A site built largely from a polar loop poses a particular problem for a binder. Its backbone amides and its small or charged side chains are already well served by water, so a partner must make up for the hydrogen bonds it displaces, with little hydrophobic surface to bury in return. The site considered here, on chicken TBC1 domain family member 23 (TBC1D23), combines such a loop with neighbouring helices, and the binder is an antibody Fv.

The target sequence is: QLPADLRAKVWKIALNVVGKGDSLASWDGCLDLPEQSIIHKDCQELIDRLSVPEDEKSVLLLDIESVITFYCKSRNVKYSSCLGWIHLLRPLVHLRLPRSDLYNCFYAIMNKYIPRDCFLKGRPFHLFRLLLQYHEPELCSFLDTKKMTPDSYALNWLGSLFSYYCSTEVTQAIWDGYLQQA

The starting design is: VH: EVQLVQSGAEVKKPGESLKISCKGSGYSFIYYWIAWVRQMPGKGLEWMGMIWPGDEDTRYSPSFQGQVTISADKSITTAYLQWSSLKASDTAMYYCARLDWGEYGYFDYWGQGTLVTVSS VL: DIVMTQTPLSSPVTLGQPASISCRSSQSLVLHEGNTYLSWLQQRPGQPPRLLIYKISNRFSGVPDRFSGSGAGTDFTLKISRVEAEDVGVYYCMQATHGPLTFGGGTKVEIK

Residues are numbered sequentially along each chain, without a standard antibody numbering scheme. Every structure and outcome described here comes from computation, and no affinity has been measured. Each candidate is made from, and compared with, the best design so far, called the incumbent.

The first candidate carries the heavy-chain replacement W52N, in CDR-H2. In the starting design, Trp52 donates a hydrogen bond to the backbone of target Asn16 and lies against Val17, Gly19 and Lys20 of the same loop. The candidate is predicted to bind far more weakly, and the starting design remains the incumbent. No reliable pose emerges, so the asparagine cannot be assigned contacts. An amide can still donate a hydrogen bond, but it probably cannot stand in for an indole that spans several loop residues.

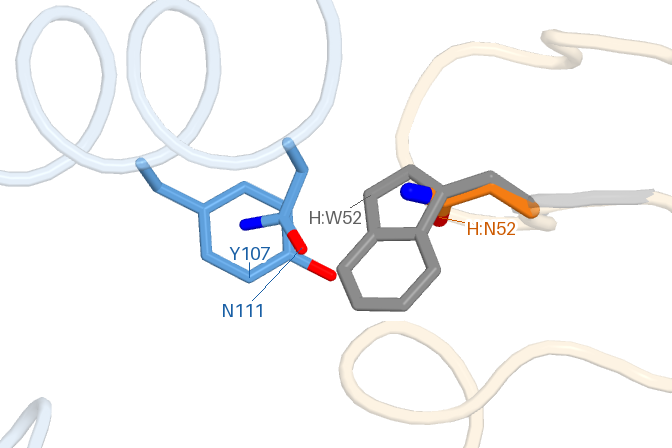
Heavy-chain W52N is shown with the old binder laid onto the new pose, the old side chain in gray, the new one in orange, and target Tyr107 and Asn111 in blue. Here and below, any dashes link polar atoms that lie close in one sampled model; the discussion ignores those that don't recur across predictions.

In CDR-H3, heavy-chain G102V adds a branched side chain to a glycine whose backbone is hydrogen-bonded to that of target Gly19. Predicted binding is about the same, and the glycine stays. Val102 rests against Gly19, but the backbone bond is gone. Elsewhere, heavy-chain Trp47 and Trp52 gain packing with target Ala25 and Asn16, respectively, while heavy-chain Arg59 loses contacts with target Ser23 and Phe70 and approaches the like charge of Lys20. These gains and losses may roughly cancel.

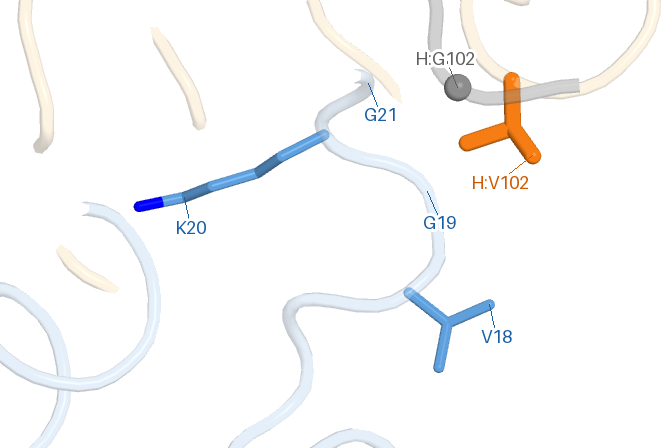
Heavy-chain G102V is shown beside target Val18, Gly19, Lys20 and Gly21.

Light-chain G99I, in CDR-L3, also puts a branched side chain in place of a glycine, this one joined to target Ala25 by a hydrogen bond between backbones. This candidate is predicted to bind more tightly and becomes the incumbent. Ile99 gives up that bond and packs against target Ser26. Heavy-chain Trp52 engages target Asn16 more fully and heavy-chain Trp101 reaches target Ser23, although packing with target Asn111 and Phe70 is lost. The isoleucine plausibly covers surface that glycine leaves open, and the heavy-chain adjustments may contribute too.

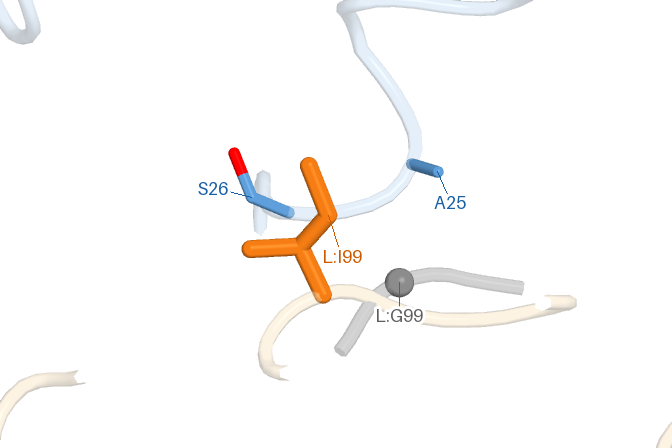
Light-chain G99I is shown with target Ala25 and Ser26.

The next candidate, heavy-chain Y31T, removes a CDR-H1 aromatic ring that leans on target Asn16. It is predicted to bind about as tightly as the incumbent, which is retained. Thr31 only grazes Asn16, and heavy-chain Trp52 also loses some contact with that residue, while heavy-chain Asp55 regains its packing with target Asn111. The tyrosine ring therefore appears to add little on balance.

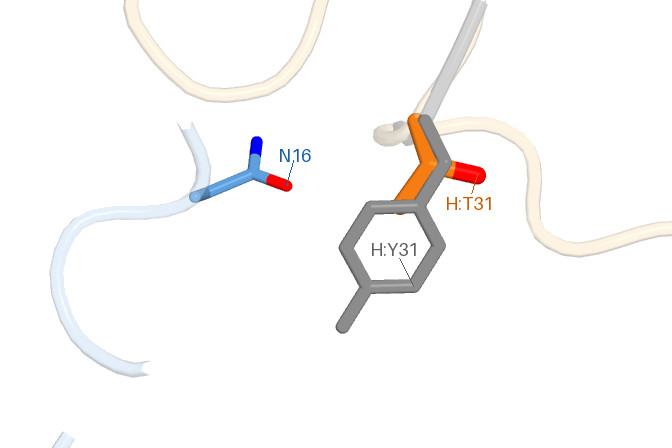
Heavy-chain Y31T is shown next to target Asn16.

Light-chain L31H alters a CDR-L1 leucine that has no persistent contact with the target. The prediction is essentially unchanged, and the replacement is not carried forward. His31 packs against target Asp22 and forms a hydrogen bond to it, and the adjacent light-chain His32 bonds to it as well. Heavy-chain Trp52 again loosens its hold on target Asn16. An exposed carboxylate is well hydrated, so new bonds to it may do little more than repay the cost of displacing water.

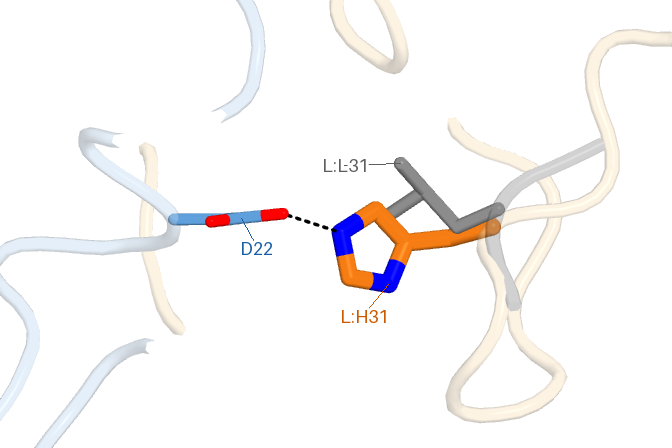
Light-chain L31H is shown with target Asp22.

Heavy-chain W33Q replaces a CDR-H1 tryptophan that lies against target Lys20 and donates a hydrogen bond to its backbone. The resulting Fv is predicted to bind much more weakly, so Trp33 is kept. The modelled complex is too uncertain to say what glutamine would touch. A likely explanation is that the rigid indole offers both a broad face for the lysine and a precisely placed donor, a combination that a flexible amide lacks.

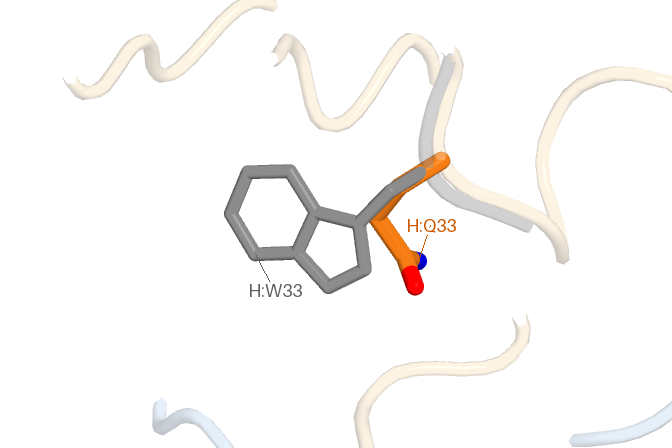
Heavy-chain W33Q is shown with the old binder laid onto the new pose and no target residue near enough to be drawn.

With heavy-chain Y31N, the tyrosine that rests on target Asn16 gives way to a short amide. Predicted binding hardly moves, and the incumbent stands. Asn31 forms a hydrogen bond to Asn16, and heavy-chain Asp55 gains packing with target Asn111 and Lys112, but light-chain Ile99 slips away from target Ser26. As with threonine, the ring seems dispensable, and a hydrogen bond in its place brings no evident net benefit.

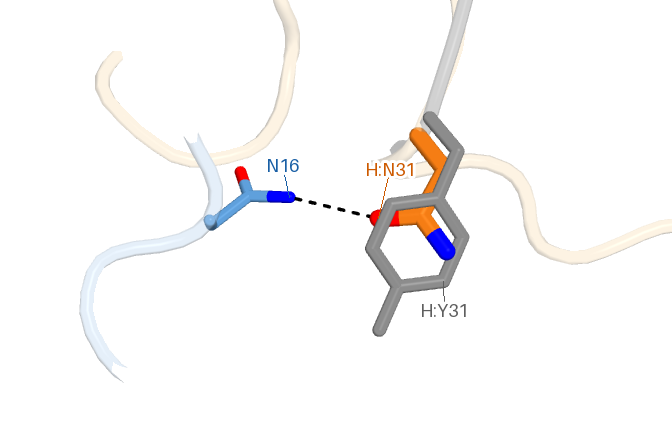
Heavy-chain Y31N is shown beside target Asn16.

Heavy-chain W52Q returns to the CDR-H2 tryptophan, which in the incumbent is hydrogen-bonded to both the backbone and the side chain of target Asn16 and covers Asn16, Gly19 and Lys20. Glutamine here gives a candidate that is predicted to bind far more weakly, and it is set aside. There is no dependable pose from which to read contacts. Since the longer amide fares much as the shorter one does, the missing property is probably the flat, extensive surface of the ring.

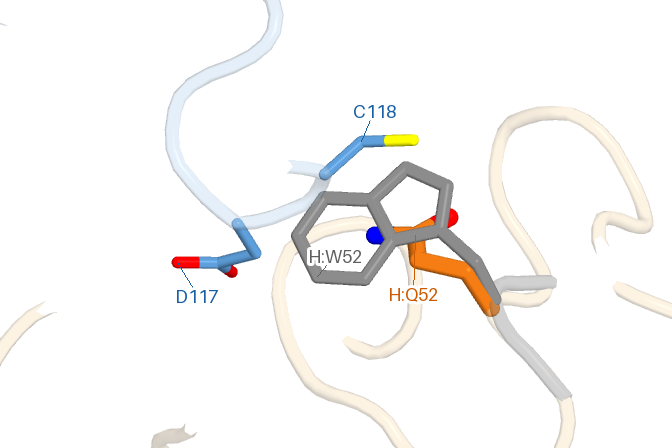
Heavy-chain W52Q is shown with target Asp117 and Cys118, the old binder having been laid onto the new pose.

Heavy-chain Y31K exchanges the tyrosine that packs against target Asn16 for a long, positively charged side chain. The candidate is predicted to bind more tightly, and Lys31 joins light-chain Ile99 in the new incumbent. The lysine makes only glancing contact with Asn16, and heavy-chain Trp52 loses its packing and its side-chain hydrogen bond with that residue. The contacts do not explain the gain. Nor is removal of the ring a sufficient reason, since threonine and asparagine remove it too.

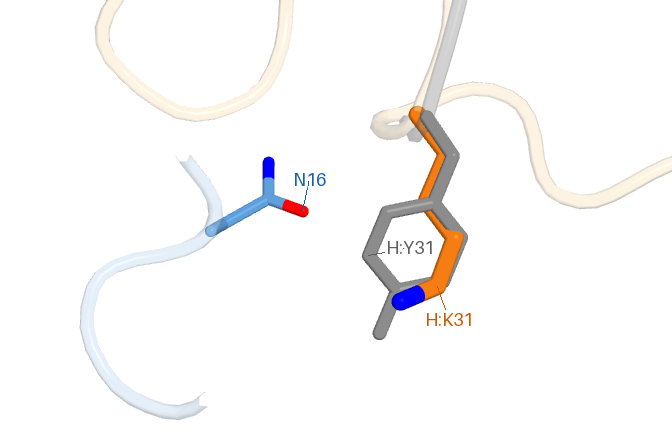
Heavy-chain Y31K is shown with target Asn16.

At the adjacent CDR-H1 position, heavy-chain I30V shortens an isoleucine that touches target Asn16 and bonds to it through its own backbone. No appreciable change in binding is predicted, and Ile30 remains. Valine preserves the hydrogen bond but loses the packing, which suggests that the extra carbon of isoleucine contributes little.

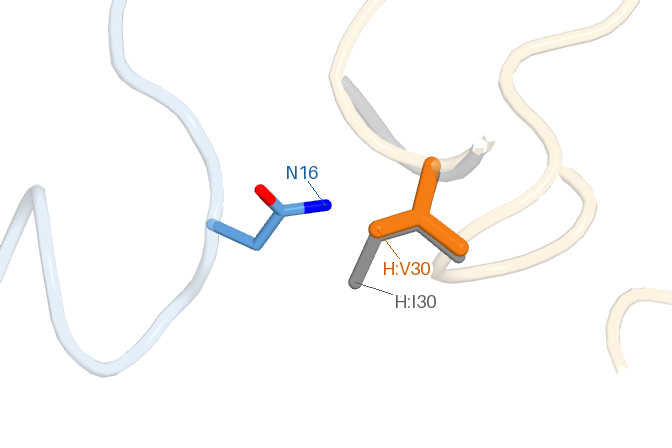
Heavy-chain I30V is shown next to target Asn16.

Another candidate combines two heavy-chain replacements, G54D in CDR-H2 and W101Y in CDR-H3. Gly54 scarcely reaches target Asn16 and Lys112, whereas Trp101 lies against target Asp22 and Ser23. With both changes, the Fv is predicted to bind slightly more tightly and becomes the incumbent. Asp54 packs against Asn16 and Lys112, forming a hydrogen bond with the former and a salt bridge with the latter. Tyr101 settles against target Gly21, and heavy-chain Lys31 now bonds to target Asn16. The charge pair is a chemically reasonable source of the small gain, but neither replacement is examined alone, so neither can be given the credit.

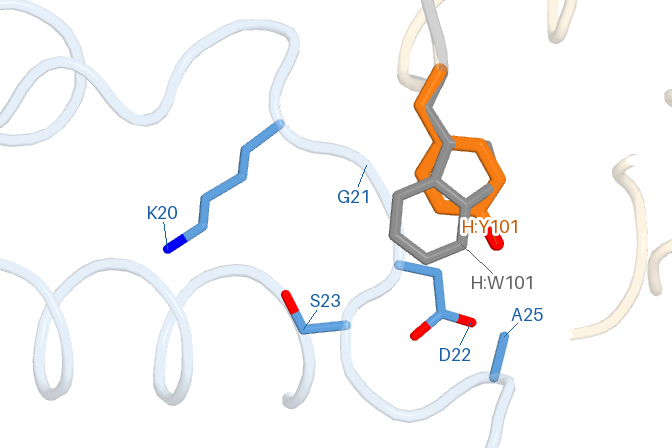
Heavy-chain W101Y is shown with target Lys20, Gly21, Asp22, Ser23 and Ala25.

Heavy-chain G102L places a leucine at the CDR-H3 glycine that pairs with the backbone of target Gly19. The candidate is about level with the incumbent in predicted binding and is not adopted. Leu102 contacts target Val18, while heavy-chain Tyr101 takes over the backbone bond to Gly19 and touches target Lys20. A salt bridge also appears between heavy-chain Glu56 and target Arg116. Taken with the valine result, this suggests that the interface accommodates bulk here by trading one set of contacts for another.

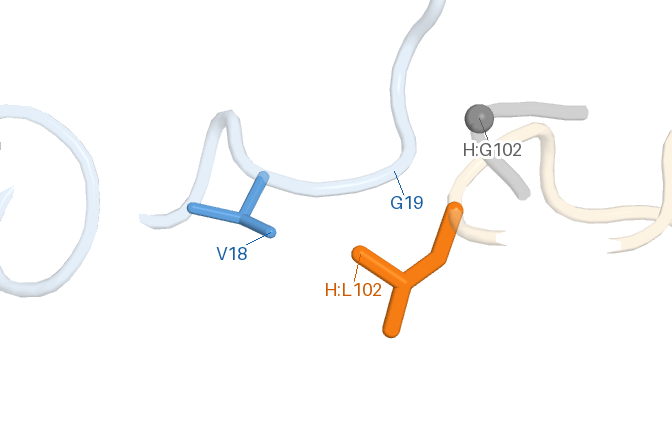
Heavy-chain G102L is shown near target Val18 and Gly19, with the old binder laid onto the new pose.

In CDR-H2, heavy-chain R59L removes an arginine that is hydrogen-bonded to the backbone and side chain of target Ser23 and packs against Ser23 and Phe70. Binding is predicted to stay much the same, so the incumbent keeps its place. Of those contacts, leucine retains only the packing with Ser23. Heavy-chain Tyr101 gains contact with target Asp22, and heavy-chain Lys74 comes near the like-charged target Lys112. The arginine's hydrogen bonds may be worth little more than the cost of desolvating and ordering it.

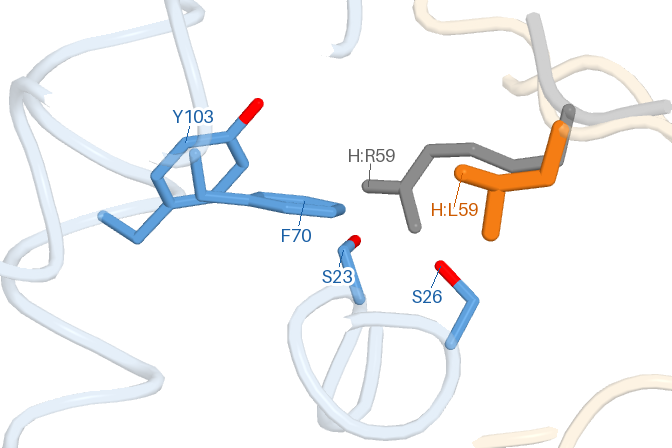
Heavy-chain R59L is shown among target Ser23, Ser26, Phe70 and Tyr103.

Heavy-chain R59N substitutes a short polar side chain for the same arginine, with its bonds to target Ser23 and its reach to Phe70. This candidate is predicted to bind neither appreciably more tightly nor more weakly, and Arg59 stays. Asn59 merely brushes target Ser23 and Ser26. Heavy-chain Glu56 pairs with target Arg116, while heavy-chain Lys74 again nears target Lys112. That both a hydrophobic and a small polar residue are tolerated implies that this position matters less than its contacts suggest.

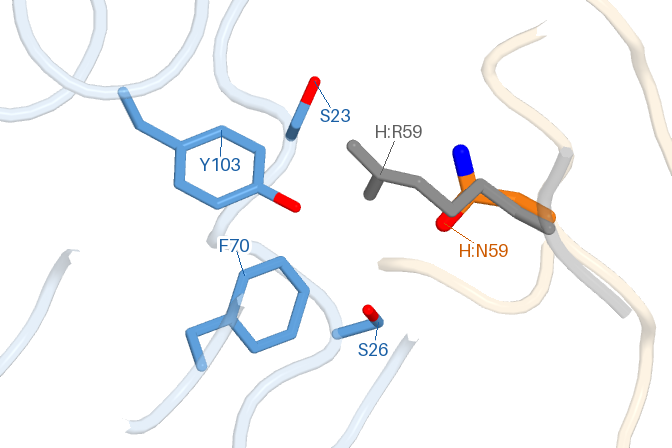
Heavy-chain R59N is shown with target Ser23, Ser26, Phe70 and Tyr103.

The best design overall carries light-chain G99I together with heavy-chain Y31K, G54D and W101Y. It is predicted to bind far more tightly than the starting design, and its interface is modelled with confidence.

Its sequence is: VH: EVQLVQSGAEVKKPGESLKISCKGSGYSFIKYWIAWVRQMPGKGLEWMGMIWPDDEDTRYSPSFQGQVTISADKSITTAYLQWSSLKASDTAMYYCARLDYGEYGYFDYWGQGTLVTVSS VL: DIVMTQTPLSSPVTLGQPASISCRSSQSLVLHEGNTYLSWLQQRPGQPPRLLIYKISNRFSGVPDRFSGSGAGTDFTLKISRVEAEDVGVYYCMQATHIPLTFGGGTKVEIK

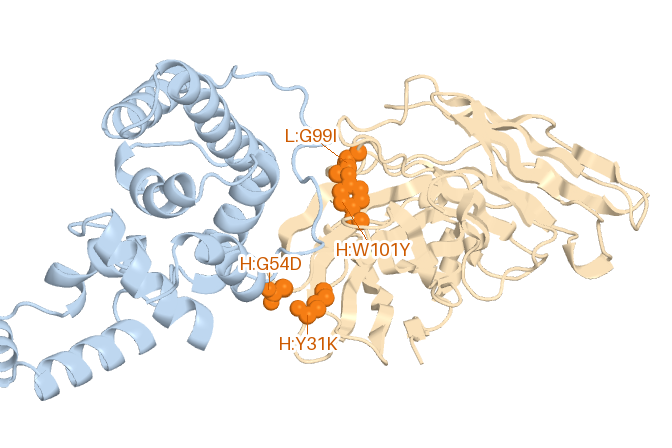
The whole final complex is shown with the target in pale blue, the binder in pale orange, and the side chains that differ from the start as orange spheres.

Against this target, the predictions favor above all tryptophan at heavy-chain positions 33 and 52, where the rings cover the target loop between Asn16 and Lys20 and bond to its backbone. Heavy-chain Asp55 and Asp57 complete the setting of target Lys20 with salt bridges, although their importance is inferred from structure alone. Around this core, the predictions prefer isoleucine to glycine at light-chain position 99, against target Ala25 and Ser26, and prefer lysine to tyrosine at heavy-chain position 31. They give a slight edge to heavy-chain Asp54 and Tyr101 taken together, the acid facing target Lys112 and the ring lying on target Gly21.

Heavy-chain positions 30, 59 and 102 and light-chain position 31 accept the alternatives examined without clear benefit, so an added hydrogen bond should not in itself be read as tighter predicted binding. The change to avoid is the exchange of either core tryptophan for an amide side chain, which keeps a hydrogen-bond donor but gives up the aromatic surface around it.